Interviewer: The target is the bacterial transcription factor NusG: MAWYVAHTRSGCEQKVKSSIEQQAKVLGLRDKIFRVIVPQEEHREIVRGSRTTVKHKVYPGYVFIEMILTDDTWALVKNTENVTHFLGTAREPMPIKESEMQTILKRMGMQADGPIIDLAVGDRVVVLIGPFADFNGIIQEIDYDKQKSKVLLSVFGRETPVELSFNEIEKTSDA

The starting binder is a nanobody, numbered sequentially along its chain: DVQLQASGGGSVQAGGSLRLSCVASQNMIYGYPMGWYRQVPGSQRERVALILLSLTSYAGSVEGRFTISRDNAKNSIYLQMNNLKPEDSAVYYCRAEFFSLYWGQGTQVTVSS

Predicted starting complex, target first:
């Protein structure tokens, strides 16, 4: 069992998700196709002079499928309308790295359930994604309403303040 | 406003190699869909290679000869093109899709027989 990525026609990601879920039920493949996701995050935009929250796809043109790769599951996904191909080789789909997928699922959980607010000024954190991944820092400022923090990172021997969202950092147990 | 700057094109003989580079102006390449496309005059741009996280895919005509890769420290993606053929001659573009679609400037690749 692993996560695979299907490329879709632009704008068809949710339709593809629904179709795969529906066909898995019809074809009795629910014991092999478990989750189908279209990763999204909220983004604030100015619309007609007002701030609004809209959802943006993190990976436009892609659908993520947790499944056991068999001839049946491969054919189901490949033959779904608006699916162009799997990422991988010409001969078979290749699974996404588990660590990369866990990061995506963590971001989805933050968006679905709201933030886990156990972060405070002075907390030690590690950066989970982005160019500062694996760097450690200390929270200097925090905005719970915007779910953002200013984290002082040690980068190449210099302390660098960086603005990071709550889902980009994780509190560490180190004192 | 993401800017993508592609470079590394040039002229080579058939069987030769080139390495294209694409540098993003902002830290947006990690984890986001990026890729290389190419265009011959009078034709539509065609997909050459895609990269999403650690996964890649290639057009059938280049699979086994071209390799897309990413260097997060340099905020860059690359296209290593080996065993080049005259049919690979085109303008190559890098592409990123975040909240909007961004294209780099084209870089010319010319392969002589």
């Amino acid at each position: 069992m692993a996560w695979y990525v299907a490329h879709t026609r632009s704008g068809c990601e949710q339709k593809v998700k629904s179709s795969i879920e529906q066909q898995a039920k019809v074809l009795g493949l629910r014991d092999k196709i478990f989750r189908v996701i279209v990763p999204q995050e909220e983004h604030r935009e100015i619309v007609r002079g007002s701030r609004t929250t809209v959802k943006h796809k993190v990976y436009p043109g892609y659908v993520f499928i947790e499944m056991i790769l068999t001839d049946d599951t491969w054919a189901l996904v490949k033959n779904t309308e608006n699916v162009t191909h799997f990422l991988g080789t010409a001969r078979e789909p290749m699974p996404i790295k588990e660590s990369e997928m866990q990061t995506i699922l963590k971001r989805m959980g933050m968006q679905a359930d709201g933030p886990i607010i156990d972060l405070a000024v002075g907390d030690r954190v590690v950066v989970l994604i982005g160019p500062f991944a694996d760097f450690n820092g200390i929270i200097q400022e925090i905005d719970y309403d915007k779910q953002k923090s200013k984290v002082l990172l040690s980068v190449f021997g210099r302390e660098t303040p960086v603005e990071l969202s709550f889902n980009e950092i994780e509190k560490t147990s180190d004192a | 406003d993401v800017q993508l700057q592609a470079s590394g094109g040039g002229s080579v003989q058939a069987g030769g190699s080139l390495r294209l580079s694409c540098v993003a102006s902002q830290n947006m390449i990690y984890g986001y869909p990026m890729g290389w496309y190419r265009q011959v005059p009078g034709s539509q741009r065609e997909r050459v290679a895609l990269i999403l996280l650690s996964l890649t895919s290639y057009a059938g005509s280049v699979e086994g000869r071209f390799t897309i890769s990413r260097d997060n420290a340099k905020n860059s993606i690359y296209l290593q093109m080996n065993n080049l053929k005259p049919e690979d001659s085109a303008v190559y573009y890098c592409r990123a899709e975040f909240f909007s679609l961004y294209w780099g400037q084209g870089t010319q690749v010319t392969v002589s027989s």

Where do they meet?

Designer: All structures and outcomes here are computed predictions, not assay measurements. The binder's CDR2 lies across target Val5, Leu87, Met94 and Ile96, reaching Glu100 on a helix. CDR1 meets target Tyr59 and Tyr62, and CDR3 meets His56 and Pro60.

Interviewer: Do threonine 56 to asparagine and serine 57 to asparagine, in CDR2, give better affinity than the start?

Designer: No, poorer predicted affinity. Binder position 56 keeps its backbone hydrogen bond with target Gly88. Asn57 keeps serine's bond to target His85 and adds one to the Phe86 backbone, so the contacts don't explain the decline.

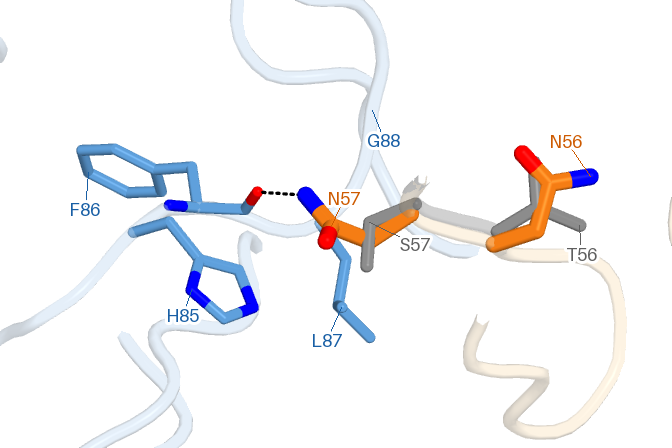
Mutations to Asn56 and Asn57 beside target His85, Phe86, Leu87 and Gly88, with old side chains gray, new ones orange and target residues blue. Dashes in these pictures mark polar contacts in a single prediction; the text counts only contacts that most of the models share.

Interviewer: Is binding better after threonine 56 to valine and serine 57 to leucine, or not?

Designer: It's predicted to be far worse, with no reliable binding arrangement. Both side chains lose their hydroxyls, and leucine cannot replace serine's hydrogen bond to target His85, which may contribute.

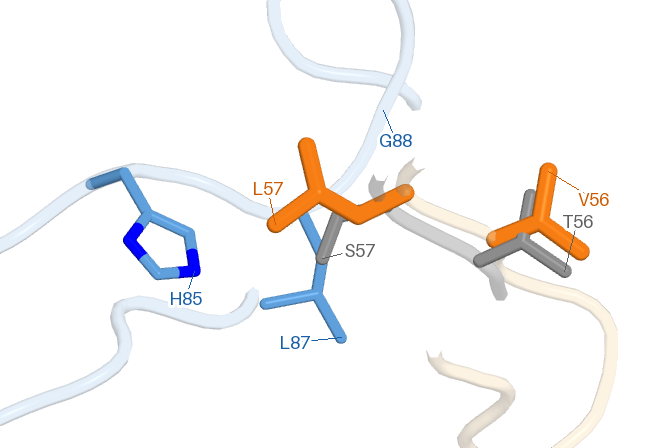
Mutations to Val56 and Leu57 near target His85, Leu87 and Gly88.

Interviewer: Is binding impaired by leucine 52 to phenylalanine and leucine 53 to phenylalanine in CDR2, with phenylalanine 99 to leucine in CDR3?

Designer: Not at all; predicted binding is enhanced, and this becomes the baseline. Binder Phe53 extends from target Glu100 to Thr103 and Ile104, plausibly burying more of the helix. Phe52 trades target Tyr62 for Val5 and Phe64, while Leu99 gives up target His56 and finds no stable partner. No single mutation can take the credit.

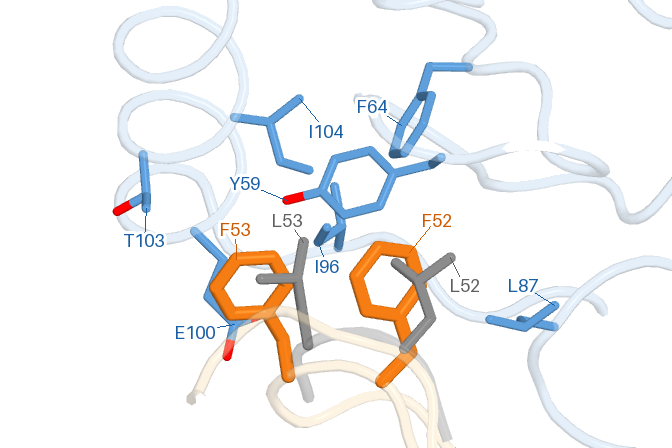
Mutations to Phe52 and Phe53 among target Tyr59, Phe64, Glu100, Thr103 and Ile104.

Interviewer: Do leucine 50 to lysine, phenylalanine 53 to leucine and leucine 55 to methionine, all in CDR2, reduce affinity?

Designer: Yes, predicted affinity drops sharply, and the binder's placement becomes uncertain. Lys50 puts a charge where leucine touched target Tyr62 and Leu87. Position 53 loses its ring, and methionine replaces the leucine nestled among target Val5, Leu87, Met94 and Ile96. Any of these could be responsible.

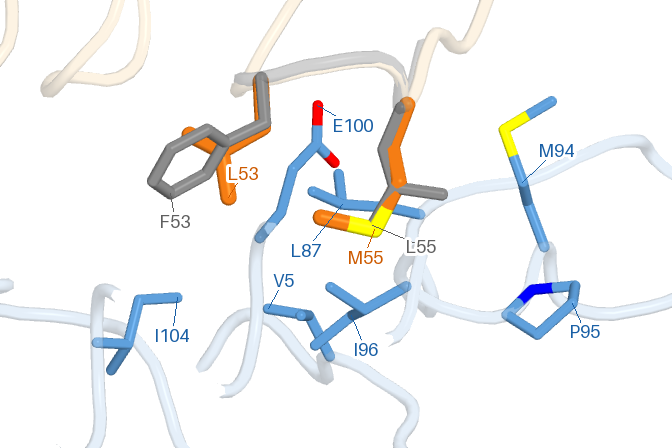
Mutations to Leu53 and Met55 near target Val5, Leu87, Met94, Ile96 and Ile104.

Interviewer: Suppose serine 57 to aspartate were introduced. What would happen to binding?

Designer: It's predicted to improve, so Asp57 joins the baseline. It preserves the hydrogen bond to target His85 and the contact with Leu87, and adds a bond to the Gly88 backbone, while binder Thr56 loses its own. A short carboxylate seems well placed to accept a bond from that loop.

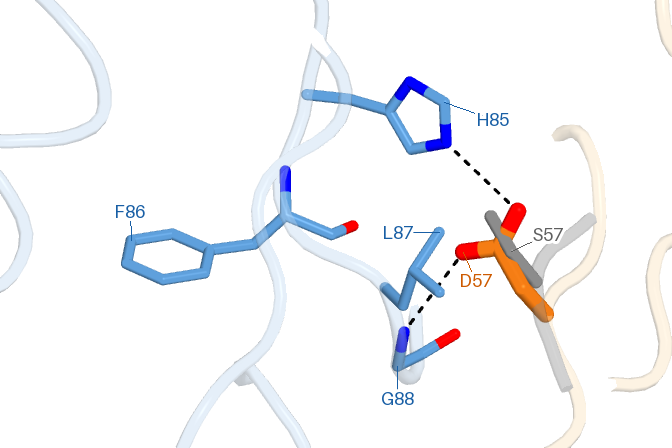
The mutation to Asp57 beside target His85, Phe86, Leu87 and Gly88.

Interviewer: Would a variant with leucine 55 to asparagine and aspartate 57 to isoleucine be preferred over the baseline?

Designer: No, the baseline is predicted to bind far better. Binder Asn55 retains target Met94 but loses Val5 and Leu87. Ile57 touches target Gly88 and Met94 without aspartate's hydrogen bonds, and the binder moves. Each site probably receives the chemistry that suits the other.

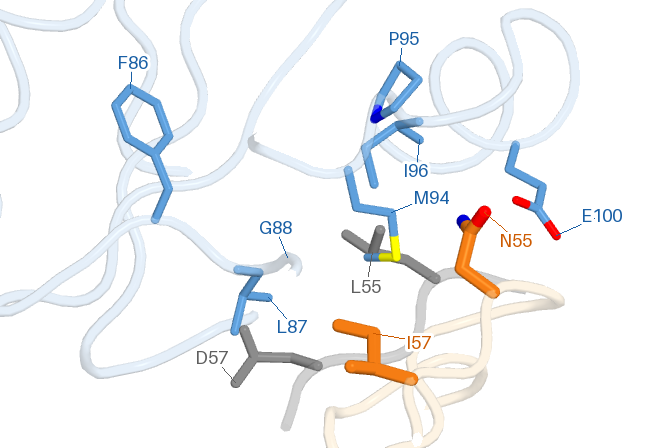
Mutations to Asn55 and Ile57 near target Leu87, Gly88 and Met94.

Interviewer: Do proline 33 to leucine, in CDR1, and phenylalanine 52 to leucine give better affinity?

Designer: Yes, better predicted affinity, and both carry forward. Their partners don't change: target Tyr59 and Tyr62 for position 33, Tyr59 and Phe64 for 52. Elsewhere, binder Arg47 gains a hydrogen bond to target His85, and binder Tyr58 a backbone bond with Gly88, though binder Leu50 loses contacts. The leucines may let the interface settle more comfortably.

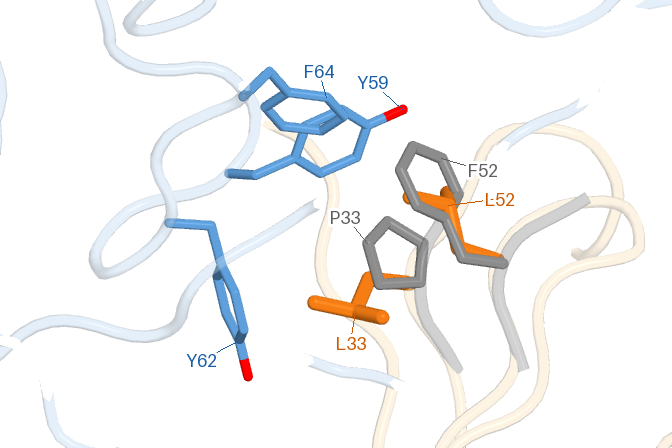
Mutations to Leu33 and Leu52 against target Tyr59, Tyr62 and Phe64, with the old binder overlaid on the new pose.

Interviewer: Is binding better after leucine 99 to tryptophan, or not?

Designer: It's worse in the prediction. In this baseline, binder Leu99 rests against target Glu41, His56 and Val58, with a backbone bond to Val58. Tryptophan keeps that bond and adds one to Glu41, but exchanges His56 for His43. Its double ring may be too bulky to sit as leucine does.

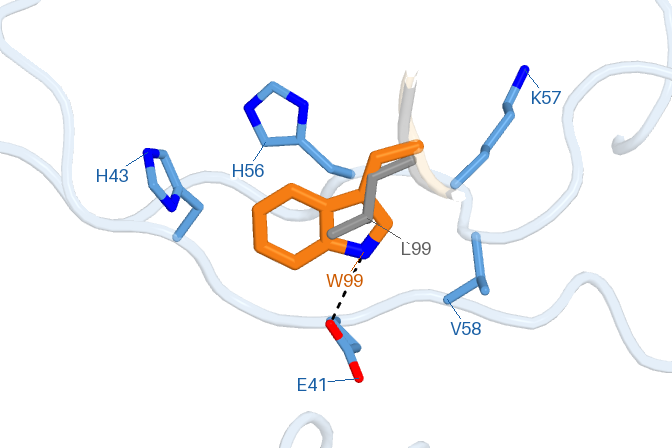
The mutation to Trp99 among target Glu41, His43, His56 and Val58.

Interviewer: Is binding impaired by glutamate 97 to leucine and leucine 99 to tyrosine, both in CDR3?

Designer: No, it's predicted to be enhanced, making this the baseline. Binder Glu97 touched only target Pro60; Leu97 also reaches Tyr59 and Tyr62, whose rings should suit a nonpolar neighbour. Tyr99 hydrogen-bonds to target Glu41 while keeping leucine's contacts, including His56. Either mutation, or both, could account for the gain.

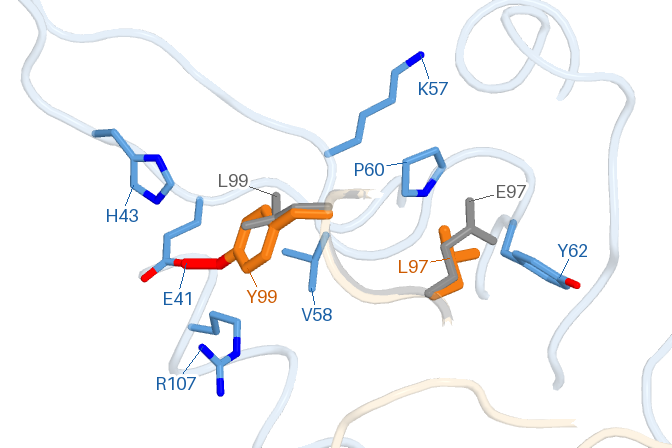
Mutations to Leu97 and Tyr99 near target Glu41, Val58, Pro60 and Tyr62, with the old binder overlaid on the new pose.

Interviewer: Do phenylalanine 53 to isoleucine, leucine 55 to lysine and tyrosine 58 to isoleucine, all in CDR2, reduce affinity?

Designer: Yes, predicted affinity falls steeply, and no dependable complex emerges. Burying Lys55 against target Val5, Leu87 and Met94 would likely be costly. Ile53 offers the target helix less surface than a ring, and Ile58 might disturb the backbone bond to target Gly88. Their effects can't be separated.

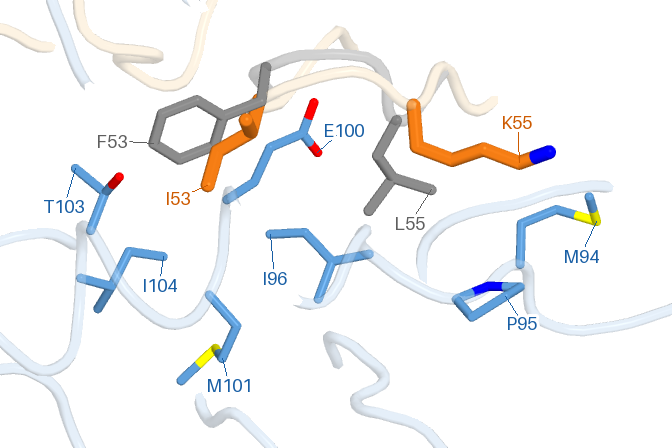
Mutations to Ile53 and Lys55 near target Met94, Ile96, Thr103 and Ile104, with the variant overlaid on the earlier pose.

Interviewer: What would happen with serine 54 to lysine, in CDR2?

Designer: Binding is expected to weaken greatly. Binder Ser54 hydrogen-bonds to target Glu100 through both backbone and side chain. Lysine might seem a natural partner for glutamate, but it loses those bonds and lands near target Lys97, probably causing repulsion. The binder shifts, and its Arg47 leaves target His85.

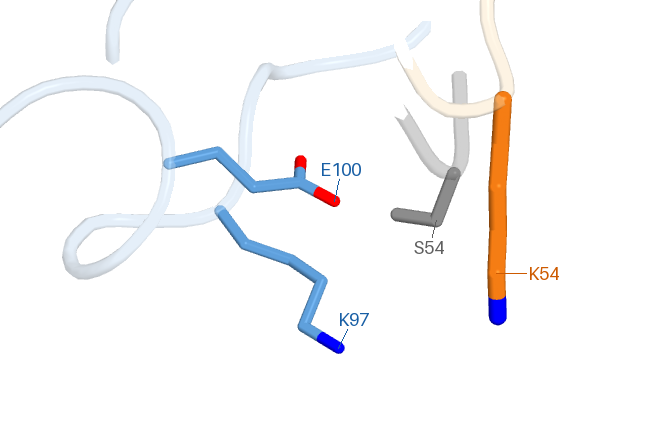
The mutation to Lys54 near target Lys97 and Glu100.

Interviewer: Would a variant with leucine 55 to phenylalanine and aspartate 57 to glutamate be preferred?

Designer: No, predictions strongly favor the baseline, and the variant has no trustworthy placement. Both mutations keep the general chemistry but add size. Phenylalanine may crowd the hollow by target Leu87 and Met94, and glutamate may overshoot the target's Gly88 backbone.

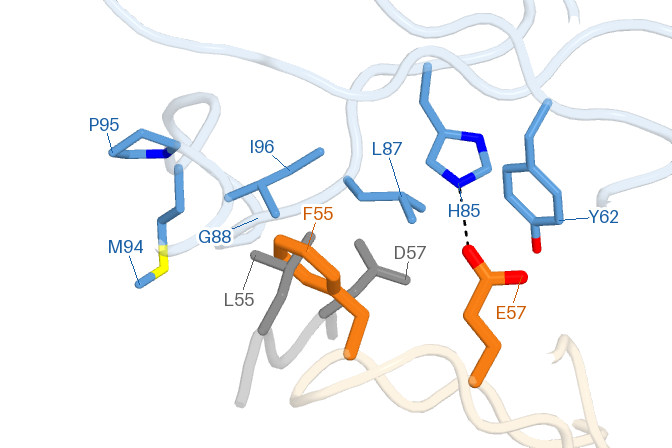
Mutations to Phe55 and Glu57 near target His85, Leu87, Gly88 and Met94.

Interviewer: Do serine 54 to asparagine and tyrosine 99 to histidine give better affinity?

Designer: No, much poorer predicted affinity, with the binder displaced. Asn54 loses the bonds to target Glu100 and only grazes Met94. His99 just brushes target Glu41, giving up tyrosine's hydrogen bonds and its contacts with His56 and Val58. Two separate anchors seem to loosen together.

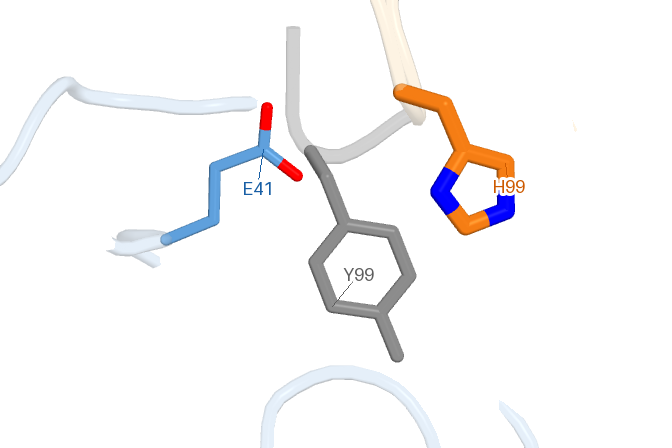
The mutation to His99 near target Glu41, with the old binder overlaid on the new pose.

Interviewer: Is binding better after serine 54 to alanine and aspartate 57 to tyrosine, or not?

Designer: It's predicted to be far worse. Binder Ala54 has no hydroxyl and scarcely meets target Glu100. Tyr57 lies against target His85 and Leu87 but lacks aspartate's bond to Gly88. The binder moves, and its Tyr58 loses Gly88 too. The added ring contact apparently can't offset these losses.

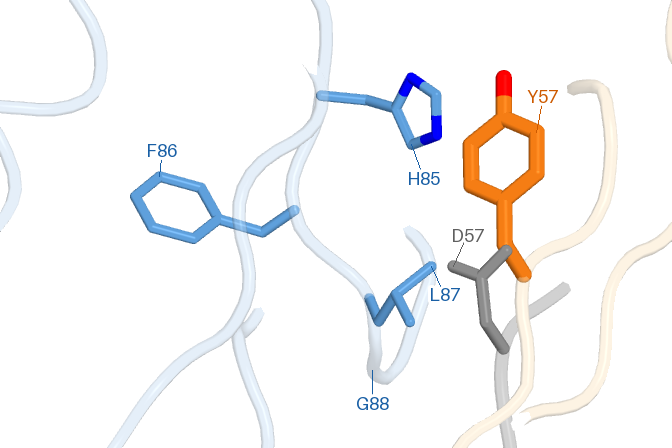
The mutation to Tyr57 beside target His85, Phe86, Leu87 and Gly88.

Interviewer: Is binding impaired by aspartate 57 to serine?

Designer: No, predicted binding is about preserved, and the baseline keeps aspartate. Although the binder shifts, Ser57 also touches target Leu87 and bonds to the Gly88 backbone. Serine lacked that bond before round five, which may explain why aspartate helped then. The bond seems to matter more than the charge.

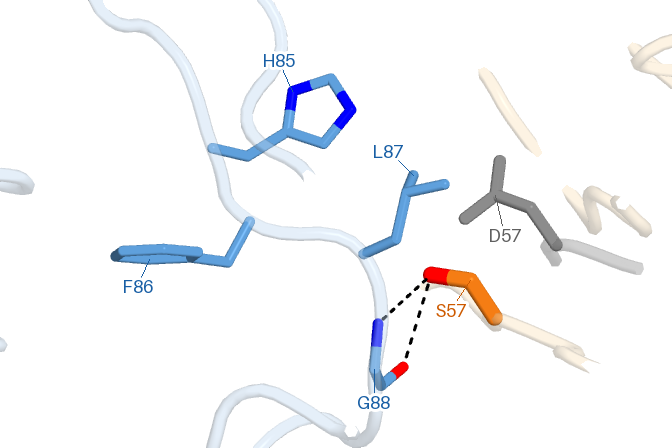
The mutation to Ser57 beside target His85, Phe86, Leu87 and Gly88.

Interviewer: Which design is best overall?

Designer: The one from round nine, predicted to bind far better than the start, with a confidently modelled interface. It carries the mutations to Leu33, Phe53, Asp57, Leu97 and Tyr99: DVQLQASGGGSVQAGGSLRLSCVASQNMIYGYLMGWYRQVPGSQRERVALILFSLTDYAGSVEGRFTISRDNAKNSIYLQMNNLKPEDSAVYYCRALFYSLYWGQGTQVTVSS

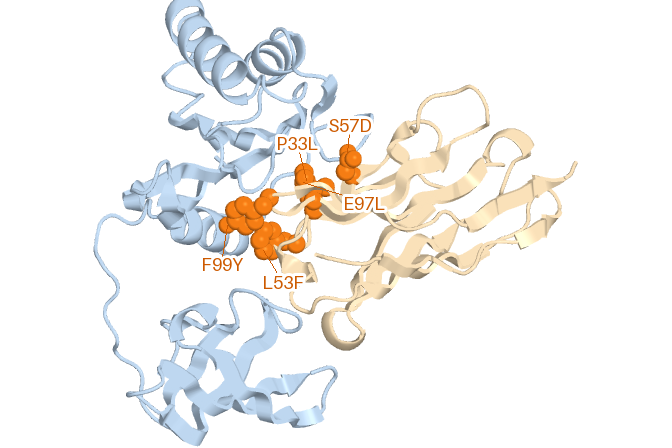
The final complex, with the target pale blue, the binder pale orange and side chains that differ from the start as orange spheres.

Interviewer: So what does this target want from a binder?

Designer: The predictions favor nonpolar contact flanked by well-placed hydrogen bonds. That means leucines at binder positions 33, 52 and 97 around target Tyr59, phenylalanine at 53 against Thr103 and Ile104, and leucine at 55 among Val5, Leu87 and Met94. Binder position 54 favors serine for target Glu100, 57 aspartate or serine for the Gly88 backbone, and 99 tyrosine for Glu41, His56 and Val58.

They disfavor lysine at 54 and tryptophan at 99, each tried alone. Every variant replacing binder Leu55, or putting a longer or nonpolar side chain at 57, also fares worse, though always alongside other mutations, so those cautions are less certain.